# Side-chain swaps in a minibinder against a bacterial lipocalin family protein

Target, a bacterial lipocalin family protein: MKKIVFLLLCILAFNCNASKDYNLITGTWHCGTWIVESSGKDLCNDEVMFNFNSDRTYKSQIGYISEQGTFEILNDQLICYPRDKMEIGVQINKLTNDTLEFTMSRSGRKEIMTLLKQ

Starting minibinder: GPPRRYAYEPKEPSEEDIAFASFFDSKEAAGEKVTLEEVEALLDRIKELIKNEPNADLIYQYYREDAYFYFLNQ

Computed backbone of the complex, before any changes:
């Protein structure tokens, strides 16, 4: 009896954390830093934008590259499902009301992107 | 479904990831600019490495997009 109630409470607490993450990520984000780990080079510029919506849709613009689709947050990963492109899966390092940082491997190169909410 | 772009460690890097990353890393470490001819040679090599992979066309477009991105932003 108590083990089942404890498990149900853990599931509910986990779901509340996921809902908070979806609320935090919703909005428009611009580049703060974008570091290539091997060289320390910062690729950040004013042509980087990510928009995440409450209906689980997203849009991104990185220079001339435009993507749109759906997304989910699962186990500290941001997973994006762009139309007609490979899925994206990045590791969320930090998600607050003004900062989204994630780690990715872009074609084998480790990068850390820190986005700031508009 | 298809493999994911930008997947976070700790997965073992693929041969195509090693080829791509070592090329751009070595150019940046040397302070050298990448030429379009070198980008296209890298992409030809990657196409050969992945030719038998499921979803090879999607995987190729992933590397192609990233290669031109780094070329244009160097």
């Amino acid at each position: 009896m108590k083990k089942i109630v404890f498990l149900l409470l853990c599931i509910l607490a986990f779901n509340c954390n996921a809902s908070k993450d979806y609320n935090l990520i919703t909005g428009t984000w611009h580049c703060g830093t974008w570091i290539v780990e091997s060289s320390g080079k910062d690729l950040c510029n004013d042509e980087v934008m990510f928009n995440f919506n409450s209906d689980r849709t997203y849009k991104s613009q990185i220079g001339y590259i435009s993507e749109q689709g759906t997304f989910e947050i699962l186990n500290d990963q941001l997973i994006c499902y762009p139309r007609d492109k490979m899925e994206i899966g990045v590791q969320i390092n930090k998600l607050t009301n003004d900062t989204l940082e994630f780690t990715m491997s872009r074609s084998g190169r480790k990068e850390i992107m820190t986005l700031l909410k508009q | 479904g298809p493999p994911r772009r930008y997947a976070y460690e700790p997965k073992e890097p693929s041969e195509e990831d090693i080829a791509f990353a070592s090329f751009f890393d070595s150019k940046e470490a040397a302070g050298e600019k990448v030429t379009l001819e070198e980008v296209e040679a890298l992409l030809d090599r990657i196409k050969e490495l992945i030719k038998n992979e499921p979803n090879a066309d999607l995987i190729y477009q992933y590397y192609r997009e990233d290669a031109y991105f780094y070329f244009l932003n160097q």

All structures and binding outcomes here were predicted by computation, and none was measured experimentally.

## R5N, F20Y, F69H and Q74N

Binder R5 formed a salt bridge with target E67 and contacted K85, M86 and I88. F20 touched target S107, F69 covered target W34, I62 and I65, and Q74 grazed target K41. The variant was a far poorer predicted binder. N5 gave up the arginine's contacts, H69 lost target I65, and binder R4 lost its salt bridge. No single swap could be blamed.

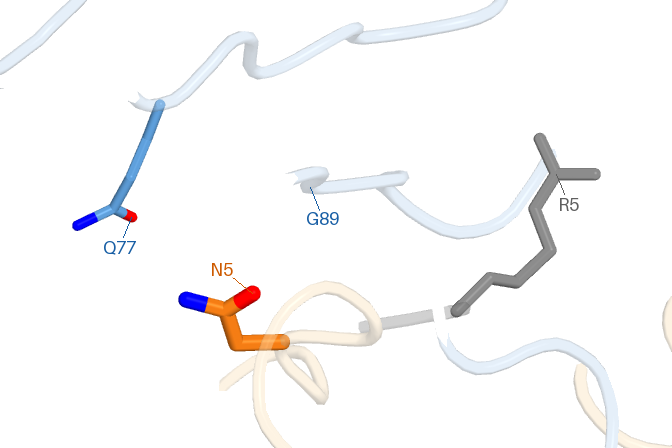
R5N near target Q77 and G89, with the old binder overlaid on the new pose (old side chain gray, new orange, target residues blue). These views use one predicted model apiece and draw its polar contacts as dashes; the text counts only contacts that most of the models share.

## R4Y and F20W

In the starting design, loop residue R4 touched target I79 and paired with E87, while F20, in helix 1, met target S107. The calculation disfavored these swaps. Y4 spread across target I79 and E87–G89 without the salt bridge, and W20 gained no partner, so the added bulk apparently did not repay the lost charge pair.

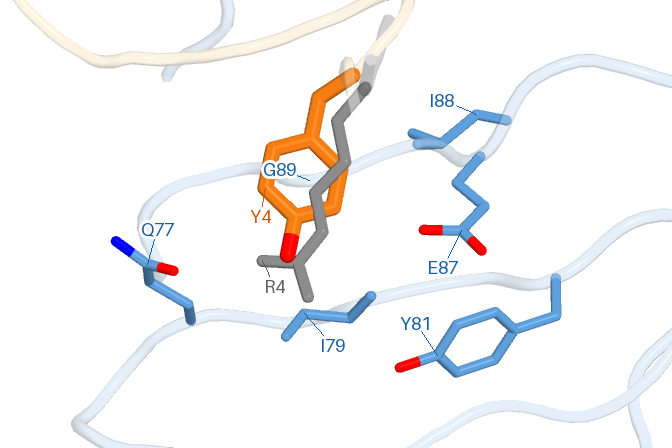
R4Y beside target I79, E87, I88 and G89.

## F20L and I59V

F20 lay against target S107, and I59, in helix 3, against target M86. Predicted binding was essentially unchanged, and the starting design was retained. Both smaller side chains kept their partners, and L20 also reached target R109, suggesting that modest hydrophobic groups sufficed here.

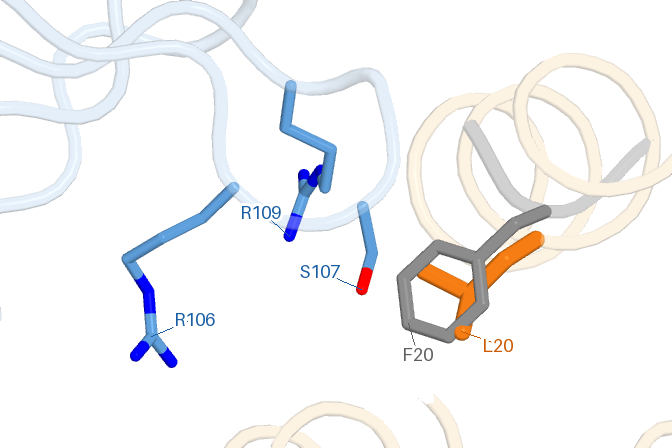
F20L beside target R106, S107 and R109.

## P2Q, P3A, F20Y and F69Q

Binder P2 brushed target E87, P3 rested on M86, F20 met S107, and F69 covered the hydrophobic patch around W34. This variant was predicted to bind far more weakly. Q69 hydrogen-bonded to the target I62 backbone but left W34, and binder Y70 lost target R109 and E111. Placing an amide on that patch was a plausible cost, although the proline contacts also faded.

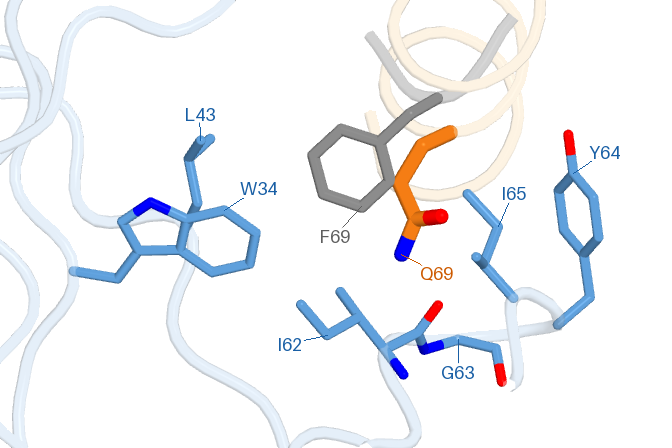
F69Q among target W34, I62 and I65.

## A21E and Y63L

A21 sat against target G108 and Y63 against target S107. The pair was predicted to diminish binding. Both new residues held those contacts and E21 added target R109, but binder Y62 lost its packing and hydrogen bond with target S107. That indirect loss may have been responsible.

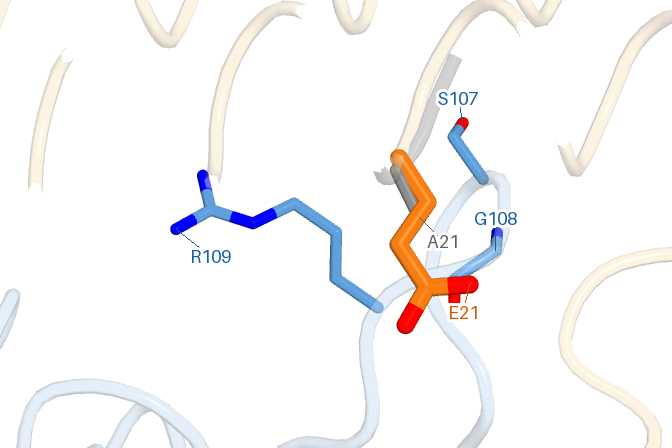
A21E beside target S107, G108 and R109.

## F24Y, Y62M, E65Q and D66M

F24 touched target R109, and Y62 contacted target M86 and hydrogen-bonded to the S107 backbone. E65 paired with target K85, while D66 engaged target R106 and S107. The variant was strongly disfavored by the calculation. Its placement was too uncertain to assign contacts, though removing several polar anchors from helix 3 at once was a possible cause.

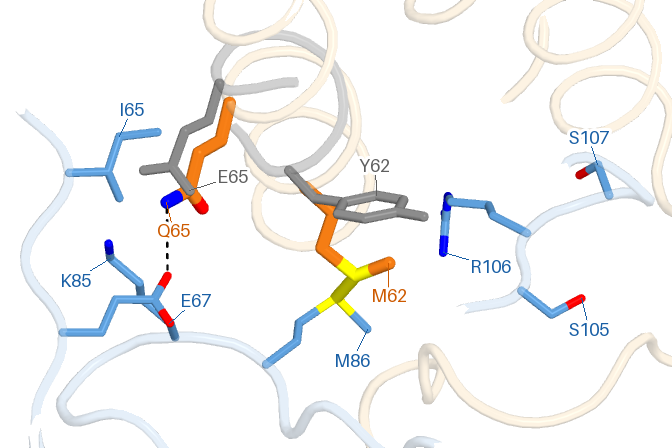
Y62M and E65Q with target I65, E67, K85, M86 and S107.

## E65D and D66N

E65 touched target I65 and paired with K85, but lay near the like-charged E67. D66 made a salt bridge to target R106 and a hydrogen bond to S107. The variant was a better predicted binder and became the best design so far. N66 hydrogen-bonded to both partners, while the shorter D65 had no persistent contact. A neutral amide may have suited this site, or withdrawal from target E67 may have relieved repulsion.

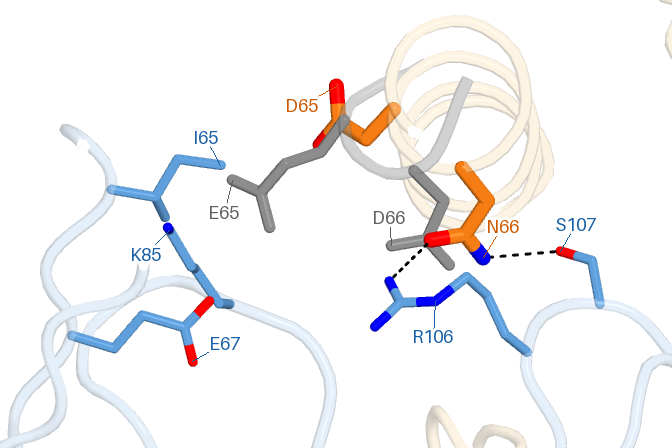
D66N and E65D with target E67, K85, R106 and S107.

## R4L and F69M

R4 paired with target E87, and F69 now contacted target W34, L43 and R106. These swaps left predicted binding about level and were not kept. M69 preserved all of those partners, consistent with a need for hydrophobic bulk more than a ring. L4 still touched target E87, so the salt bridge appeared dispensable, which weakened the earlier explanation for R4Y.

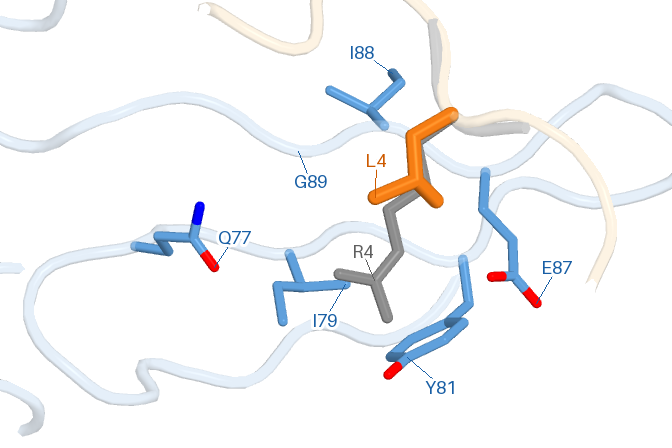
R4L near target I79 and E87.

## R4K, K11Y, I18K and Y63H

R4 contacted target I79 and E87, and Y63 met target S107. K11 and I18 had no lasting partners. The calculation showed no clear preference, so the best design so far stood. H63 added a hydrogen bond to target S107 and Y11 reached S105, but K4 made no salt bridge and binder Y6 lost its packing. Gains and losses may have cancelled.

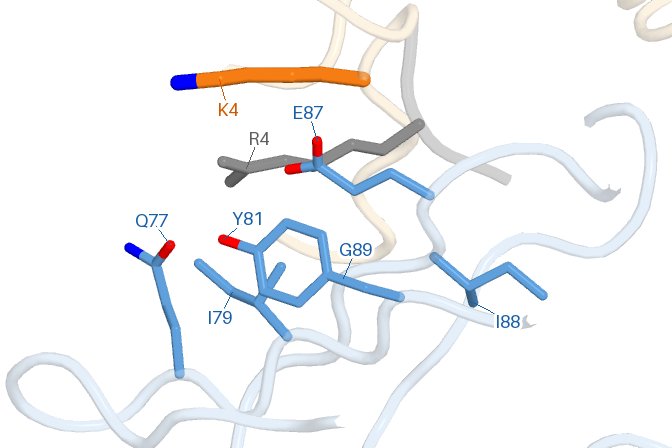
R4K near target I79 and E87.

## Y6K, F20L, A21H and E28D

Y6 lay against target I88, M104 and R106. In helix 1, F20 touched target S107 and R109, A21 met G108, and E28 bonded to S39 and R109. A large drop in binding was predicted. The binder shifted, and K6, L20 and D28 all lacked stable partners, while H21 touched target R109. Because F20L had been tolerated before, the other swaps were likelier causes. Aspartate, for example, may have been too short at position 28.

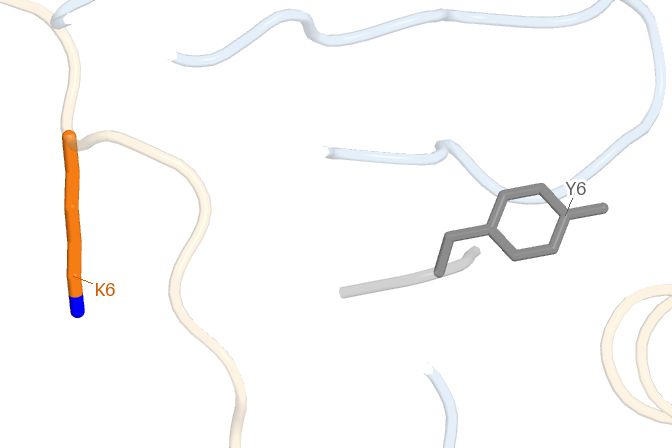
Y6K, with the old binder overlaid on the new pose and no target residue close enough to draw.

## Y6R, A7R, D25E and N66T

Y6 and A7 made backbone hydrogen bonds to target S105 and G89, respectively. D25 bonded to target S38 and R109, and N66 to target R106 and S107. The result was a much poorer predicted binder. The pose moved, with R6 pairing with target E87 and R7 with E67. E25 lost the hydrogen bond to target S38, and T66 the one to R106. The new salt bridges seemingly failed to offset this rearrangement.

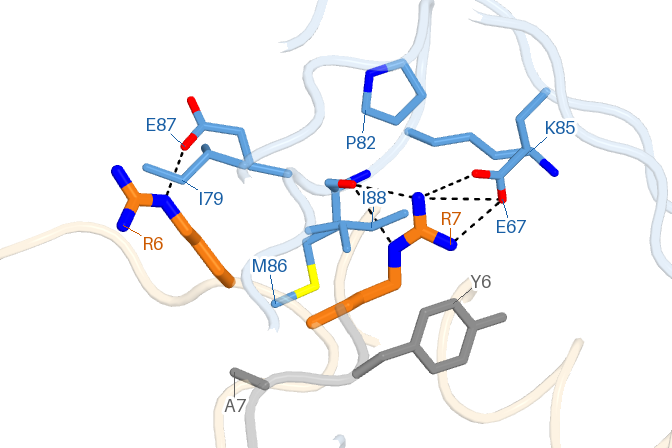
Y6R and A7R near target E67, M86 and E87, with the old binder overlaid on the new pose.

## Y6V, D17E, Y63H and D65E

Y6 contacted target I88, M104 and R106, D17 touched target S107 and G108, and Y63 met target S107. D65 had no regular partner. The swaps were predicted to boost binding, and this variant became the best design so far.

H63 hydrogen-bonded to target S107, E65 recovered target I65 and K85, and binder F69 regained target I62 and I65. E17 kept the aspartate's partners. V6 only skimmed target G89, so the tyrosine's contacts were evidently not essential. Restored packing around helix 3 may have helped, though Y63H had also appeared in a neutral variant and no swap was isolated.

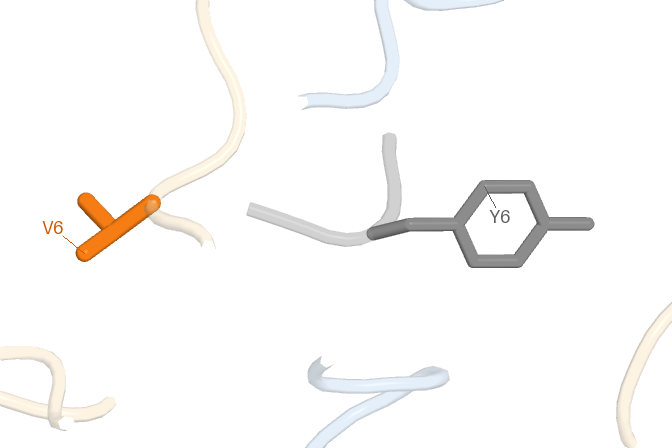
Y6V, with the old binder overlaid on the new pose and no target residue near enough to show.

## F69K and Q74W

F69 covered target W34, I62 and I65, and the terminal Q74 lightly touched target K41. The variant was predicted to bind more weakly. W74 settled against target K41. K69 paired with target E67, but left W34 and brought a positive charge near R106, probably a poor trade on a hydrophobic patch.

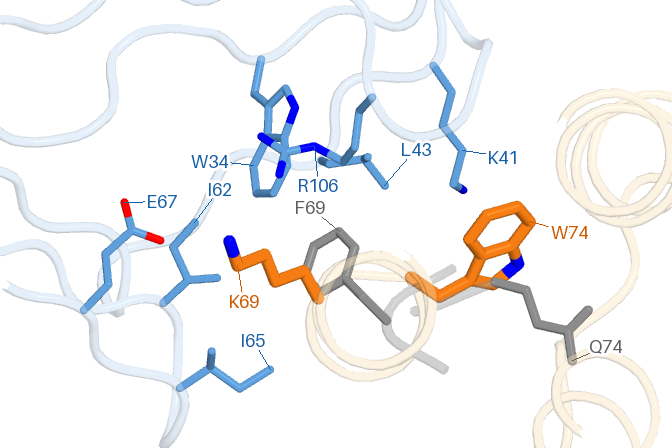
F69K and Q74W with target W34, K41, E67 and R106.

## P2T, Y8R, A21I and F69M

P2 was in marginal contact with target E87, as was Y8 with target Q91 and T103. A21 met target G108, and F69 the W34 patch. Predicted binding hardly moved, and the swaps were not adopted. T2 and R8 made little or no contact, and I21 added target R109. M69 retained target W34 and I65, again suggesting that methionine could stand in for the ring.

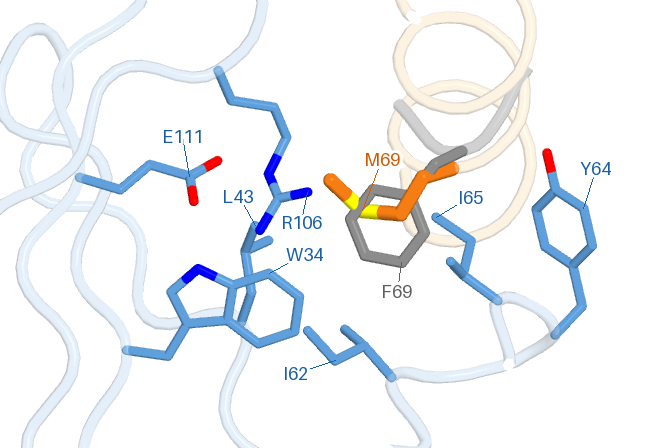
F69M among target W34, I65 and R106.

## R5F, F24Q, I59M and Q74E

By now R5 touched only target M86, as did I59. F24 lay along target R109, and Q74 grazed target K41. The calculation heavily disfavored this variant. F5, Q24 and M59 kept their partners, so direct contacts explained little. However, binder F20, A21 and D25 lost contacts with target R109, G108 and S38, respectively, hinting that helix 1 had loosened.

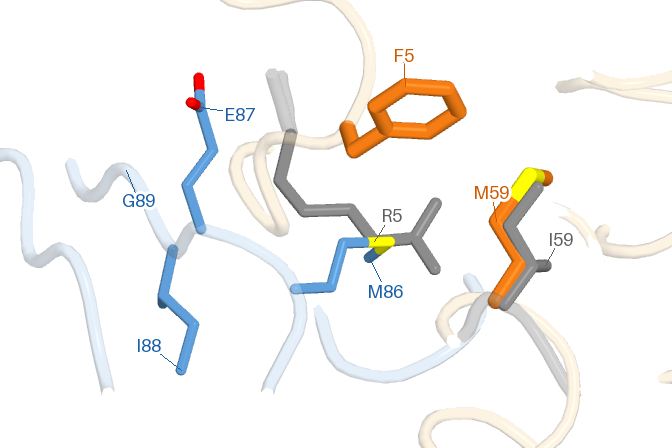
R5F and I59M near target M86, E87 and I88.

## E17M, D25N, L58K and E65G

E17 touched target S107 and G108, and D25 bonded to target S38 and R109. L58 rested on target K85 and M86, while E65 engaged target I65 and K85. The variant was a poorer predicted binder. M17 kept its partners, but N25 retained only a hydrogen bond to target R109, K58 largely disengaged, and G65 made no contact. Binder F69 also lost target I62 and I65. Lost charge pairing and hydrophobic contact could both have contributed.

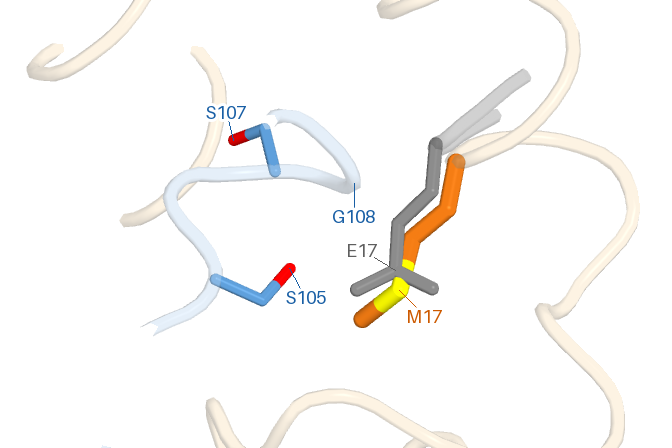
E17M beside target S105, S107 and G108.

## Overall best design

The best design came from the Y6V, D17E, Y63H and D65E variant, which inherited D66N and returned position 65 to its original glutamate. It was favored over the starting design, and its interface was modelled with confidence.

Final minibinder: GPPRRVAYEPKEPSEEEIAFASFFDSKEAAGEKVTLEEVEALLDRIKELIKNEPNADLIYQYHRENAYFYFLNQ

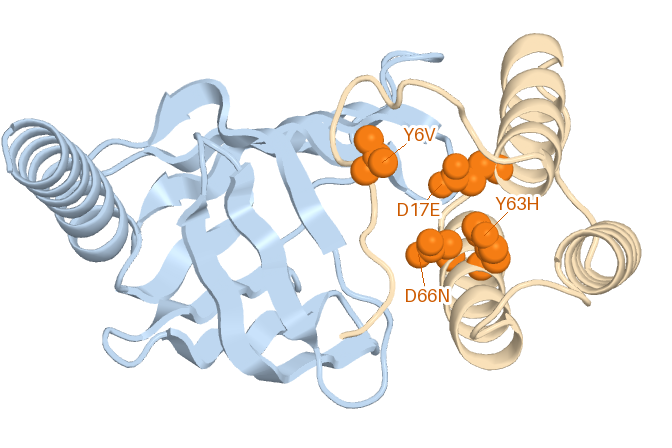
The final complex, with the target pale blue, the binder pale orange and side chains that differ from the start as orange spheres.

## What the predictions favored

The modelled interface rested mainly on binder helices 1 and 3, which gripped target R106–R109. Because swaps were always combined, preferences at single positions remained inferences.

In helix 3, the predictions favored phenylalanine or methionine at position 69, over target W34 and its hydrophobic neighbors. They also favored hydrogen-bonding side chains near target R106 and S107 (binder Y62, H63 and N66), with hydrophobic residues at 58 and 59 against target M86. Binder Y70 reached target E111, and position 65 accepted either acid.

In helix 1, the favored designs kept D25 and E28 paired with target R109 and hydrogen-bonded to S38 and S39, alongside hydrophobic residues at 20 and 24. The N-terminal loop tolerated several swaps at positions 2, 4 and 8.

The calculations argued against polar or charged residues at 69, basic residues at 6, replacing R5, F24, D25 or E28, and stripping several polar groups from helix 3 together. New salt bridges did not rescue variants that gave up established packing.